A phenylalanine sits in a target loop among several histidines, offering a binder a flat, nonpolar ring in partly polar surroundings. It belongs to the glucose-subfamily IIA component of a PTS system from Enterocloster, possibly a single domain of that protein. All structures and binding outcomes described here come from computation, not measurement.

The target sequence: MFNFGKIKCYAPVSGKVVDLKEVQDPLFSSRSIGDGVAVIPEDNVVCSPARGRIKLLFHTGHAFVVEADNGMEVMVHIGIDTVKGEGKGFYKLAAQGDRVEVGTPVVKVAFEELKDMDLTTIMIVMTQEKSWNVYPTGRERCTAGKTCLLQVR

The starting design, a 94-residue minibinder: SDFERLLRRAKRRFRVERYEEIESRTGPYVVIDVLSREGVRYSLVVLQQPGGFIVFIKSGKRWLPFSYEKTIDSAADYFREMVRRNEEERRRAR

Backbone model:
């Protein structure tokens, strides 16, 4: 009998939780690259949602991927349209290859440098097996590194 | 364009069953569905980002490792290599 524990993803940023279907970008809302959840940020520090290693941190700082210790890969994409800003307003607090814990700061966002951008932060869990499902926990609000937003089984 | 070049690269090795370029606020991306010579279906999603491309590959319900590639040719090379590895693994599992 196999008993796989639930895999958990914690809030990457504090704020208001939004269903992925409501994100104004079909790349995310169609789940073409995975399932997840989004947060309208109320704080400017984006942290690791899982214990693991930073597999990818974009040079621009607007997105990163954590490879969790259990093999789950989680992408955190900070905002919509933010790729066009070419790194303005994103300040890396960690480096690619770093070990991280849940809540380890990764990117600081300078809201004043990014006015008029939609900073909705998207968290996508890439499930690699048919039997794995992503379950949002149903929270309406979250605290970075403390609120569990997704359970994967 | 880069995506049209990717399509041409894919056609050299695979039967292309679907090709869609999609505008997105996050960046332009393309979805290319292919059938390999071994009869395996793959969905390739390539997202244009500053300085390169993110490559996502799905075989059935399983995502293969993604990559960040500096050029479209490198993205095409990565896709070919991941298909090769996946099909070798499938043969060994039989």
């Amino acid at each position: 009998m196999f008993n796989f524990g639930k895999i958990k993803c914690y809030a990457p940023v504090s704020g208001k939780v939004v269903d992925l279907k409501e994100v104004q970008d079909p790349l995310f809302s169609s789940r073409s690259i995975g399932d997840g959840v989004a947060v309208i940020p109320e704080d400017n520090v984006v942290c690791s949602p899982a214990r693991g290693r930073i597999k990818l941190l974009f040079h621009t700082g607007h997105a990163f991927v954590v490879e969790a210790d259990n093999g789950m890969e989680v992408m955190v994409h900070i905002g919509i349209d933010t790729v066009k800003g070419e790194g303005k307003g994103f300040y890396k607090l960690a480096a690619q290859g770093d070990r991280v814990e849940v809540g380890t700061p990764v990117v600081k966002v300078a809201f004043e440098e990014l006015k008029d951008m939609d900073l909705t932060t998207i968290m996508i869990v890439m499930t690699q097996e048919k039997s794995w499902n992503v379950y949002p926990t149903g929270r309406e609000r979250c605290t970075a590194g403390k609120t569990c937003l997704l359970q994967v089984r | 364009s880069d995506f049209e070049r990717l399509l041409r690269r894919a056609k050299r090795r695979f039967r292309v069953e679907r090709y869609e370029e999609i505008e997105s606020r996050t960046g332009p991306y393309v979805v290319i569905d292919v059938l390999s010579r071994e009869g395996v279906r793959y969905s390739l999603v390539v997202l244009q980002q500053p300085g390169g491309f993110i490559v996502f590959i799905k075989s059935g319900k399983r995502w293969l490792p993604f990559s960040y590639e500096k050029t479209i040719d490198s993205a095409a090379d990565y896709f070919r290599e991941m298909v090769r590895r996946n099909e070798e693994e499938r043969r060994r599992a039989r």

That phenylalanine is target F58. The binder meets it, and the surface around it, with a set of strands and their connecting loops. Each candidate is compared with the baseline, the best design up to that point. Target residues are always labelled as such, and all others belong to the binder.

## Candidate 1: positions 2, 54 and 66

D2->E/I54->L/F66->G is expected to enhance affinity greatly. Position 2, in the first helix, makes no lasting contact, and strand position 54 rests on target F58 as either isoleucine or leucine. Glycine gives up the loop phenylalanine's packing against target V65, E73 and M126, leaving only glancing contact. Elsewhere, V45 reaches target I33, while R25 loses its salt bridge to target D118. These contacts do not explain so large a gain, and no one mutation can be credited. All three enter the baseline.

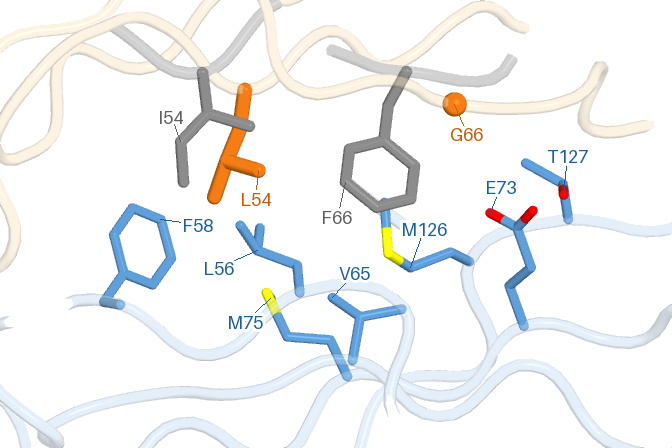
F66->G and I54->L near target F58, V65, E73 and M126, with old side chains gray, new ones orange and target residues blue. Throughout, dashed lines are the polar contacts of just the one model drawn; the text goes by what most predictions agree on, which may be fewer bonds.

## Candidate 2: position 58

K58->R is predicted to leave binding essentially unchanged. Both side chains are long and positive, and neither engages the target steadily from this strand position. The baseline keeps its lysine.

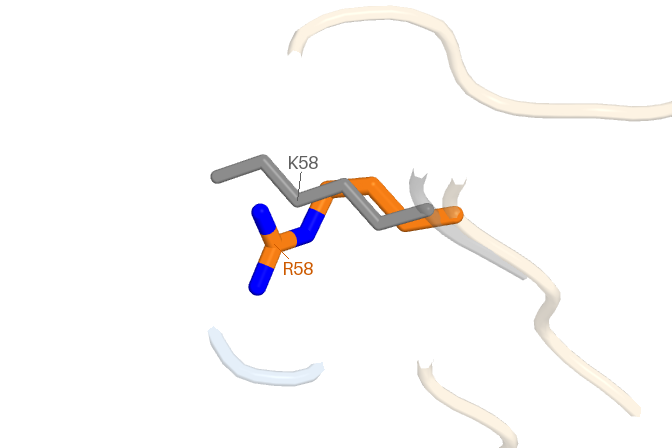
K58->R, with no target residue near enough to be drawn.

## Candidate 3: positions 49, 56 and 58

Q49->H/F56->W/K58->R is predicted to destabilize the complex severely, and no reliable binding arrangement emerges. In the baseline, strand residue Q49 hydrogen-bonds to target H62, while F56 lies against target I33 and M126. Because K58->R is neutral alone, suspicion falls on the other two mutations: histidine may lack glutamine's flexible reach, or tryptophan may be too bulky. The candidate is dropped.

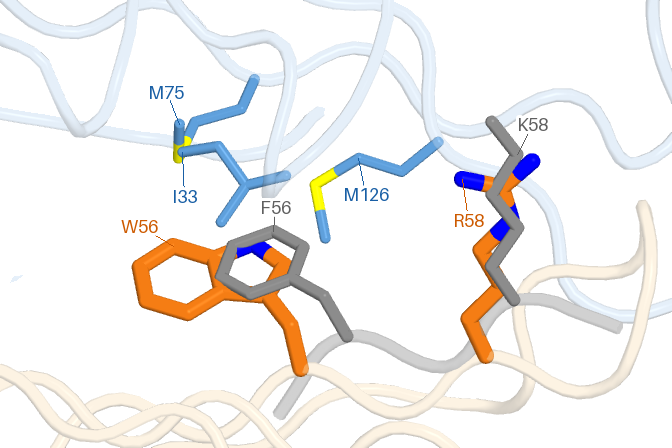
F56->W and K58->R, shown with target I33, M75 and M126.

## Candidate 4: positions 24, 54 and 65

With S24->K/L54->K/P65->S, affinity is expected to fall sharply, and the binder cannot be placed with confidence. The mutations replace a serine that hydrogen-bonds to target D25, a leucine against target F58 and a loop proline that grazes target T127. Burying a charge at position 54 is a plausible cause, though the other changes may contribute. None is kept.

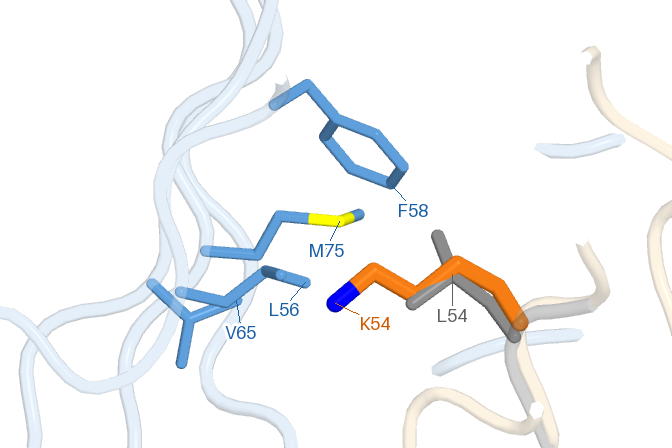
L54->K, overlaid on the baseline pose beside target L56, F58, V65 and M75.

## Candidate 5: positions 64 and 66

L64->M/G66->F is predicted to diminish binding. Loop position 64 only brushes the target with either side chain. The restored phenylalanine lies against target V65 and M126, but V45 loses target I33, and contacts shift around R25 and T26. Filling space at one spot may cost fit at another, although the two mutations cannot be separated here. The baseline stands.

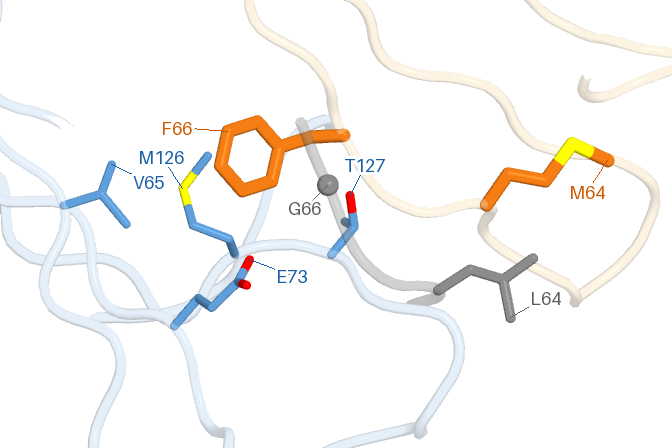
G66->F and L64->M with target V65, E73, M126 and T127.

## Candidate 6: positions 47 and 50

A large loss of affinity is predicted for L47->F/P50->M, which yields no dependable model of the complex. In the baseline, strand residue L47 meets target L27, and loop residue P50 touches target T60, H62 and V83. Both replacements are nonpolar but larger, so shape may be the problem at either site. Neither is retained.

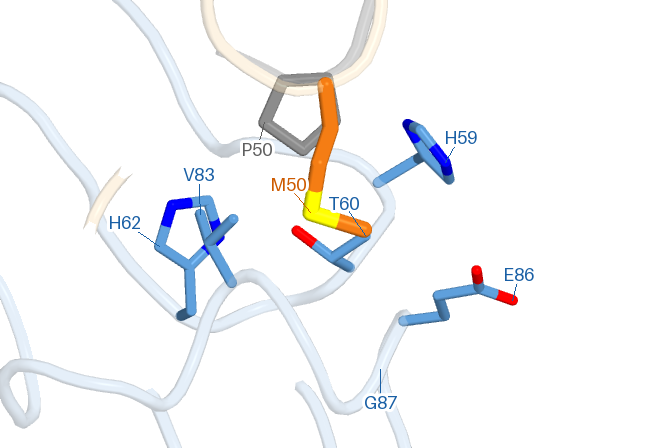
P50->M, placed on the baseline pose near target T60, H62 and V83.

## Candidate 7: positions 29, 49 and 62

Y29->L/Q49->Y/R62->H is predicted to diminish binding drastically, leaving the binder's position uncertain. Three contacting residues change together: Y29 against target L27, Q49 between target F58 and H62, and loop residue R62 along target E129 and K130. A ring may fit poorly at position 49, but both candidates that put one there carry other mutations. The baseline is unchanged.

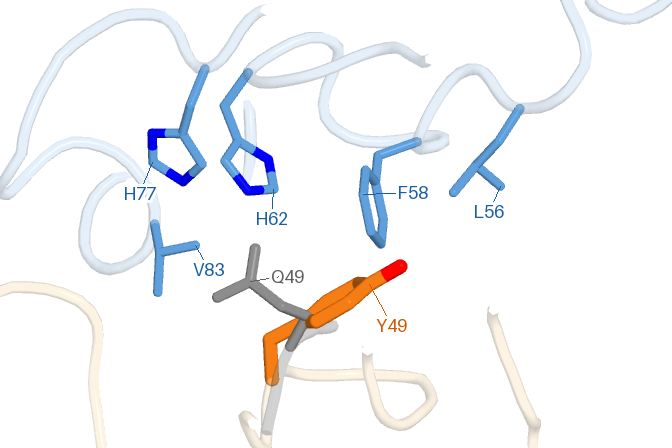
Q49->Y, superimposed on the baseline pose with target F58, H62, H77 and V83.

## Candidate 8: positions 45, 68 and 85

V45->T/Y68->E/R85->S is expected to reduce affinity substantially. Valine at strand position 45 sits against target S32 and I33, whereas threonine hardly reaches I33. Glutamate at 68 still touches target L56 and F58 and adds a hydrogen bond to target H59. Helix position 85 stays out of contact. The new bond probably cannot repay the cost of putting polar groups against nonpolar surface. The candidate is set aside.

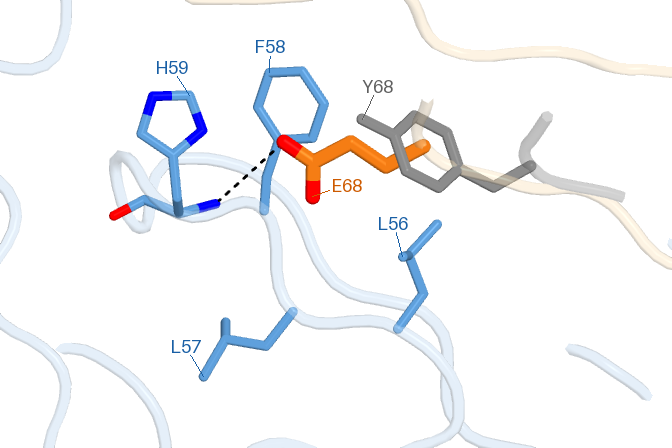
Y68->E beside target L56, L57, F58 and H59.

## Candidate 9: position 54

L54->N alone is predicted to destabilize the complex greatly, and no convincing bound structure results. Asparagine is close to leucine in size but presents an amide where hydrocarbon met target F58. This isolated change suggests that the position needs a nonpolar side chain, consistent with the lysine in candidate 4. Leucine stays.

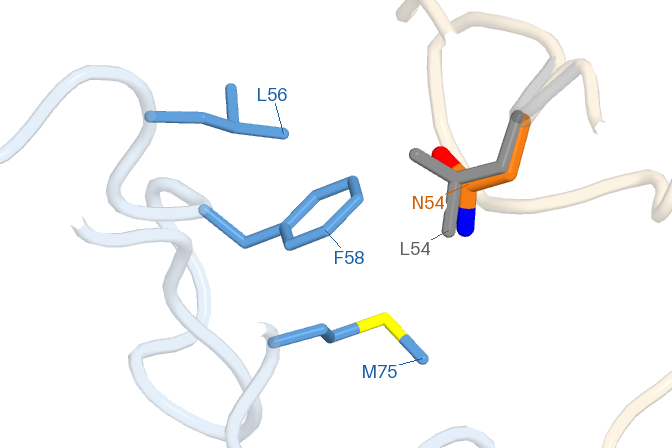
L54->N, laid over the baseline pose near target L56, F58 and M75.

## Candidate 10: positions 63 and 66

W63->F/G66->F is predicted to boost binding. Tryptophan lies on target S32, I33 and G34. The smaller phenylalanine trades target S32 for M126, and its backbone hydrogen-bonds with that of target T127. F66 now nestles against target K55, L56, V65 and E73, with its own backbone bonded to target K55 and E73. Y29 also gains a hydrogen bond to the backbone of target L27.

G66->F also appears in candidate 5, with the opposite outcome, so its value seems to depend on its neighbours. A smaller ring at 63 may let the whole loop settle closer. The pair joins the baseline.

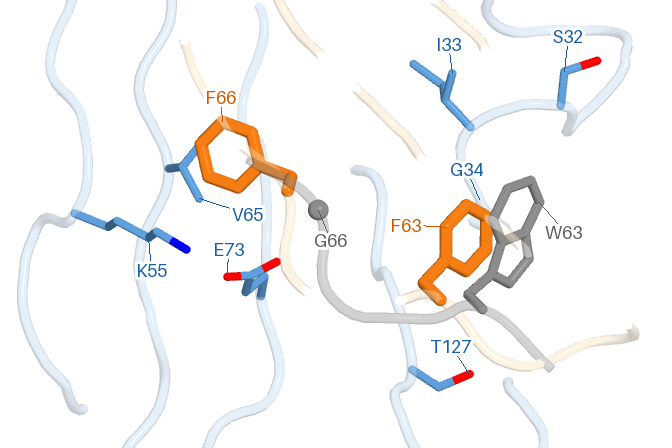
W63->F and G66->F among target I33, G34, K55, V65, E73 and T127.

## Candidate 11: positions 29 and 63

Affinity is expected to decline with Y29->F/F63->Y, which removes one hydroxyl and adds another. F29 touches target P26 and L27 but cannot make tyrosine's hydrogen bond to the target L27 backbone. Y63 keeps phenylalanine's contacts and adds a bond to the backbone of target G34. The lost bond may be worth more than the new one, or the added hydroxyl may be costly to bury. Both mutations are discarded.

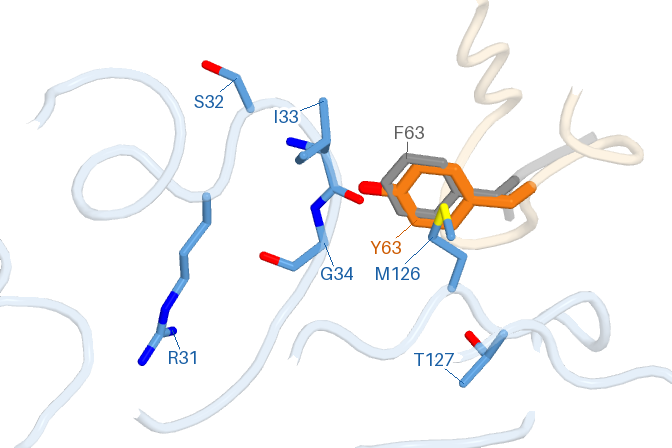
F63->Y with target S32, I33, G34, M126 and T127.

## Candidate 12: position 50

P50->L is predicted to stabilize the complex. In the current baseline, proline touches target T60 and H62, while leucine spans target F58, T60 and V83. Next door, Q49 leaves target F58 and gains a hydrogen bond to target H77. Leucine probably covers this nonpolar patch better and lets the glutamine serve a polar role. Its success also suggests that candidate 6 suffers from methionine's shape or from L47->F, not simply from losing proline. L50 is carried forward.

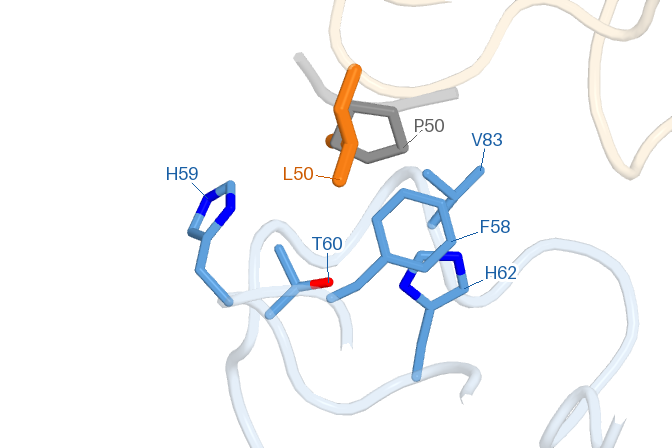
P50->L near target F58, T60, H62 and V83.

## Candidate 13: positions 54 and 64

For L54->Q/L64->P, a steep drop in binding is predicted. Glutamine still touches target F58, but L50 loses that ring, and proline gives up L64's faint contact with target E73. As with lysine and asparagine, polarity at 54 is a likely liability, and proline may also distort the loop. The baseline holds.

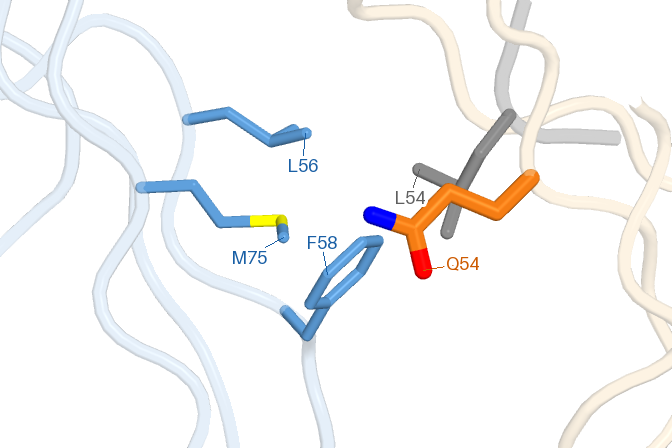
L54->Q alongside target L56, F58 and M75.

## Candidate 14: positions 22 and 49

I22->V/Q49->M is expected to have little effect on affinity. Strand position 22 skims target P26 either way. Methionine gives up glutamine's hydrogen bonds to target H62 and H77, keeps target V83 and adds target F58. Nonpolar contact apparently offsets the lost bonds, so a slender, flexible shape may matter most here. With no clear gain, neither mutation is adopted.

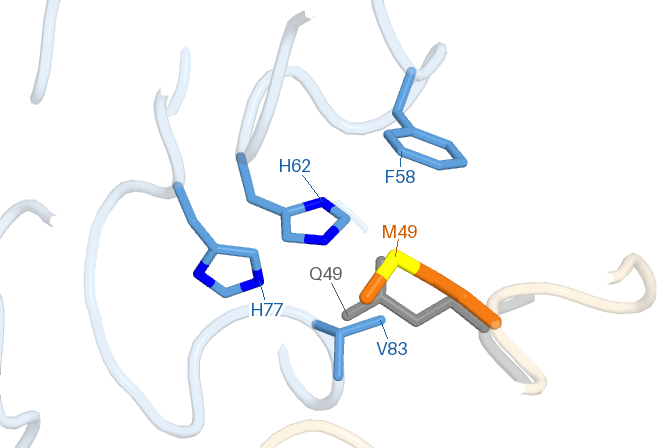
Q49->M among target F58, H62, H77 and V83.

## Candidate 15: positions 26, 63 and 65

T26->M/F63->W/P65->Y is predicted to destabilize the complex markedly. Loop residue T26 hydrogen-bonds to target D25 and the backbone of target I80. Methionine loses these bonds, although it extends to target I122. Tryptophan at 63 gives up target G34 and M126, and tyrosine at 65 makes only a fleeting contact. The binder shifts on the target, and V45 loses target S32 and I33. Larger side chains may be pushing the partners out of register. The candidate is rejected.

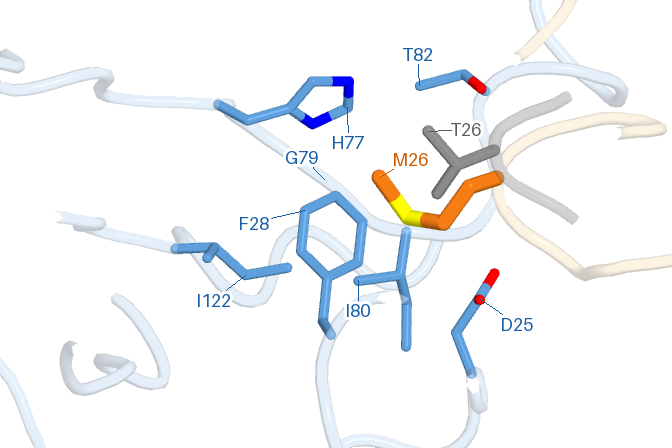
T26->M with target D25, F28, H77, I80 and I122.

## Candidate 16: position 66

On its own, F66->H is expected to reduce affinity considerably. Phenylalanine contacts target K55, L56, V65, M75 and M126. Histidine retains only target M126 from that set and hydrogen-bonds to target E73, while the backbone bonds at this position disappear. The smaller, polar ring seems a poor match for this largely nonpolar patch. F66 remains.

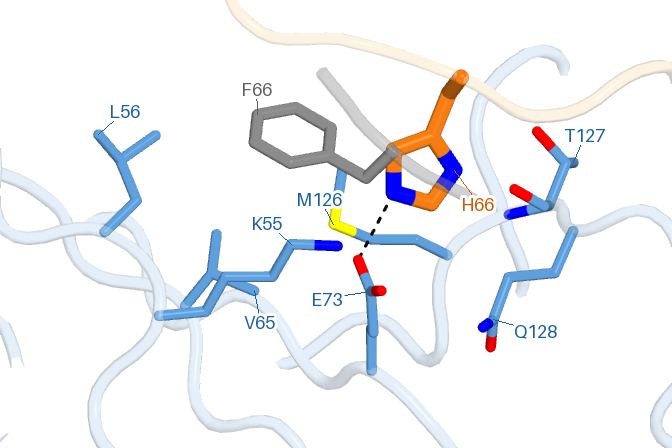
F66->H surrounded by target K55, L56, V65, E73 and M126.

## Candidate 17: positions 56 and 68

F56->N/Y68->F is predicted to diminish binding heavily. Asparagine keeps target I33 but loses target M75 and M126, and F63 also parts from target M126. Position 68 contacts target L56 and F58 with or without its hydroxyl. The loss of the ring at 56 is therefore the likelier cause, though it is not tested alone. The baseline is retained.

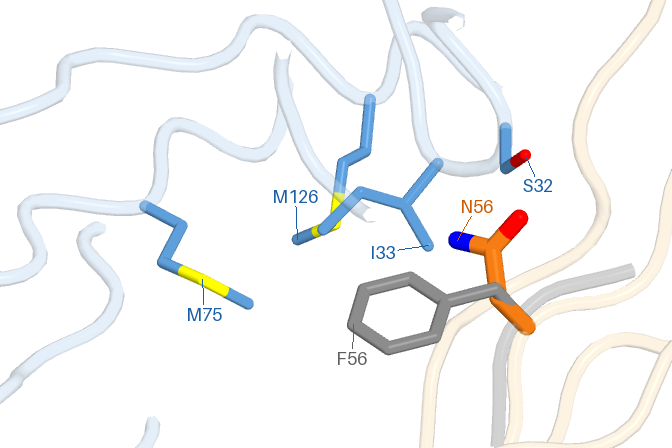
F56->N near target S32, I33, M75 and M126.

## The resulting design

The best design overall is candidate 12, which differs from the start by D2->E/P50->L/I54->L/W63->F. Position 66 is phenylalanine once again. Its interface is modelled with confidence, and it is expected to have much higher affinity than the starting design.

Its sequence: SEFERLLRRAKRRFRVERYEEIESRTGPYVVIDVLSREGVRYSLVVLQQLGGFLVFIKSGKRFLPFSYEKTIDSAADYFREMVRRNEEERRRAR

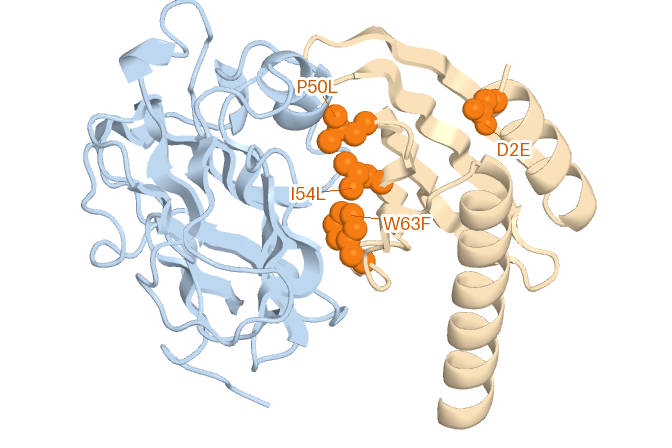
The whole final complex, with the target pale blue, the binder pale orange and side chains that differ from the start as orange spheres.

## What the target wants

The predictions favor nonpolar cover for target F58, supplied by L50, L54 and the ring of Y68. Position 54 has the clearest requirement, since every polar replacement accompanies a large predicted loss. Around target I33, M75 and M126, they favor phenylalanines at 56, 63 and 66, with V45 alongside. The ring at 66 appears to pay off when position 63 is also phenylalanine.

Polar contacts complete the modelled interface. S24 and T26 hydrogen-bond to target D25, R25 pairs with target D81 and D118, and Y29 bonds to the backbone of target L27. Position 49 appears to suit a flexible chain, either glutamine or methionine.

The predictions argue against polar or charged groups on the nonpolar patches, even when they add a hydrogen bond. More tentatively, since these changes come in combinations, they disfavor rings at 49 and bulkier side chains at 26, 47, 56 and 63.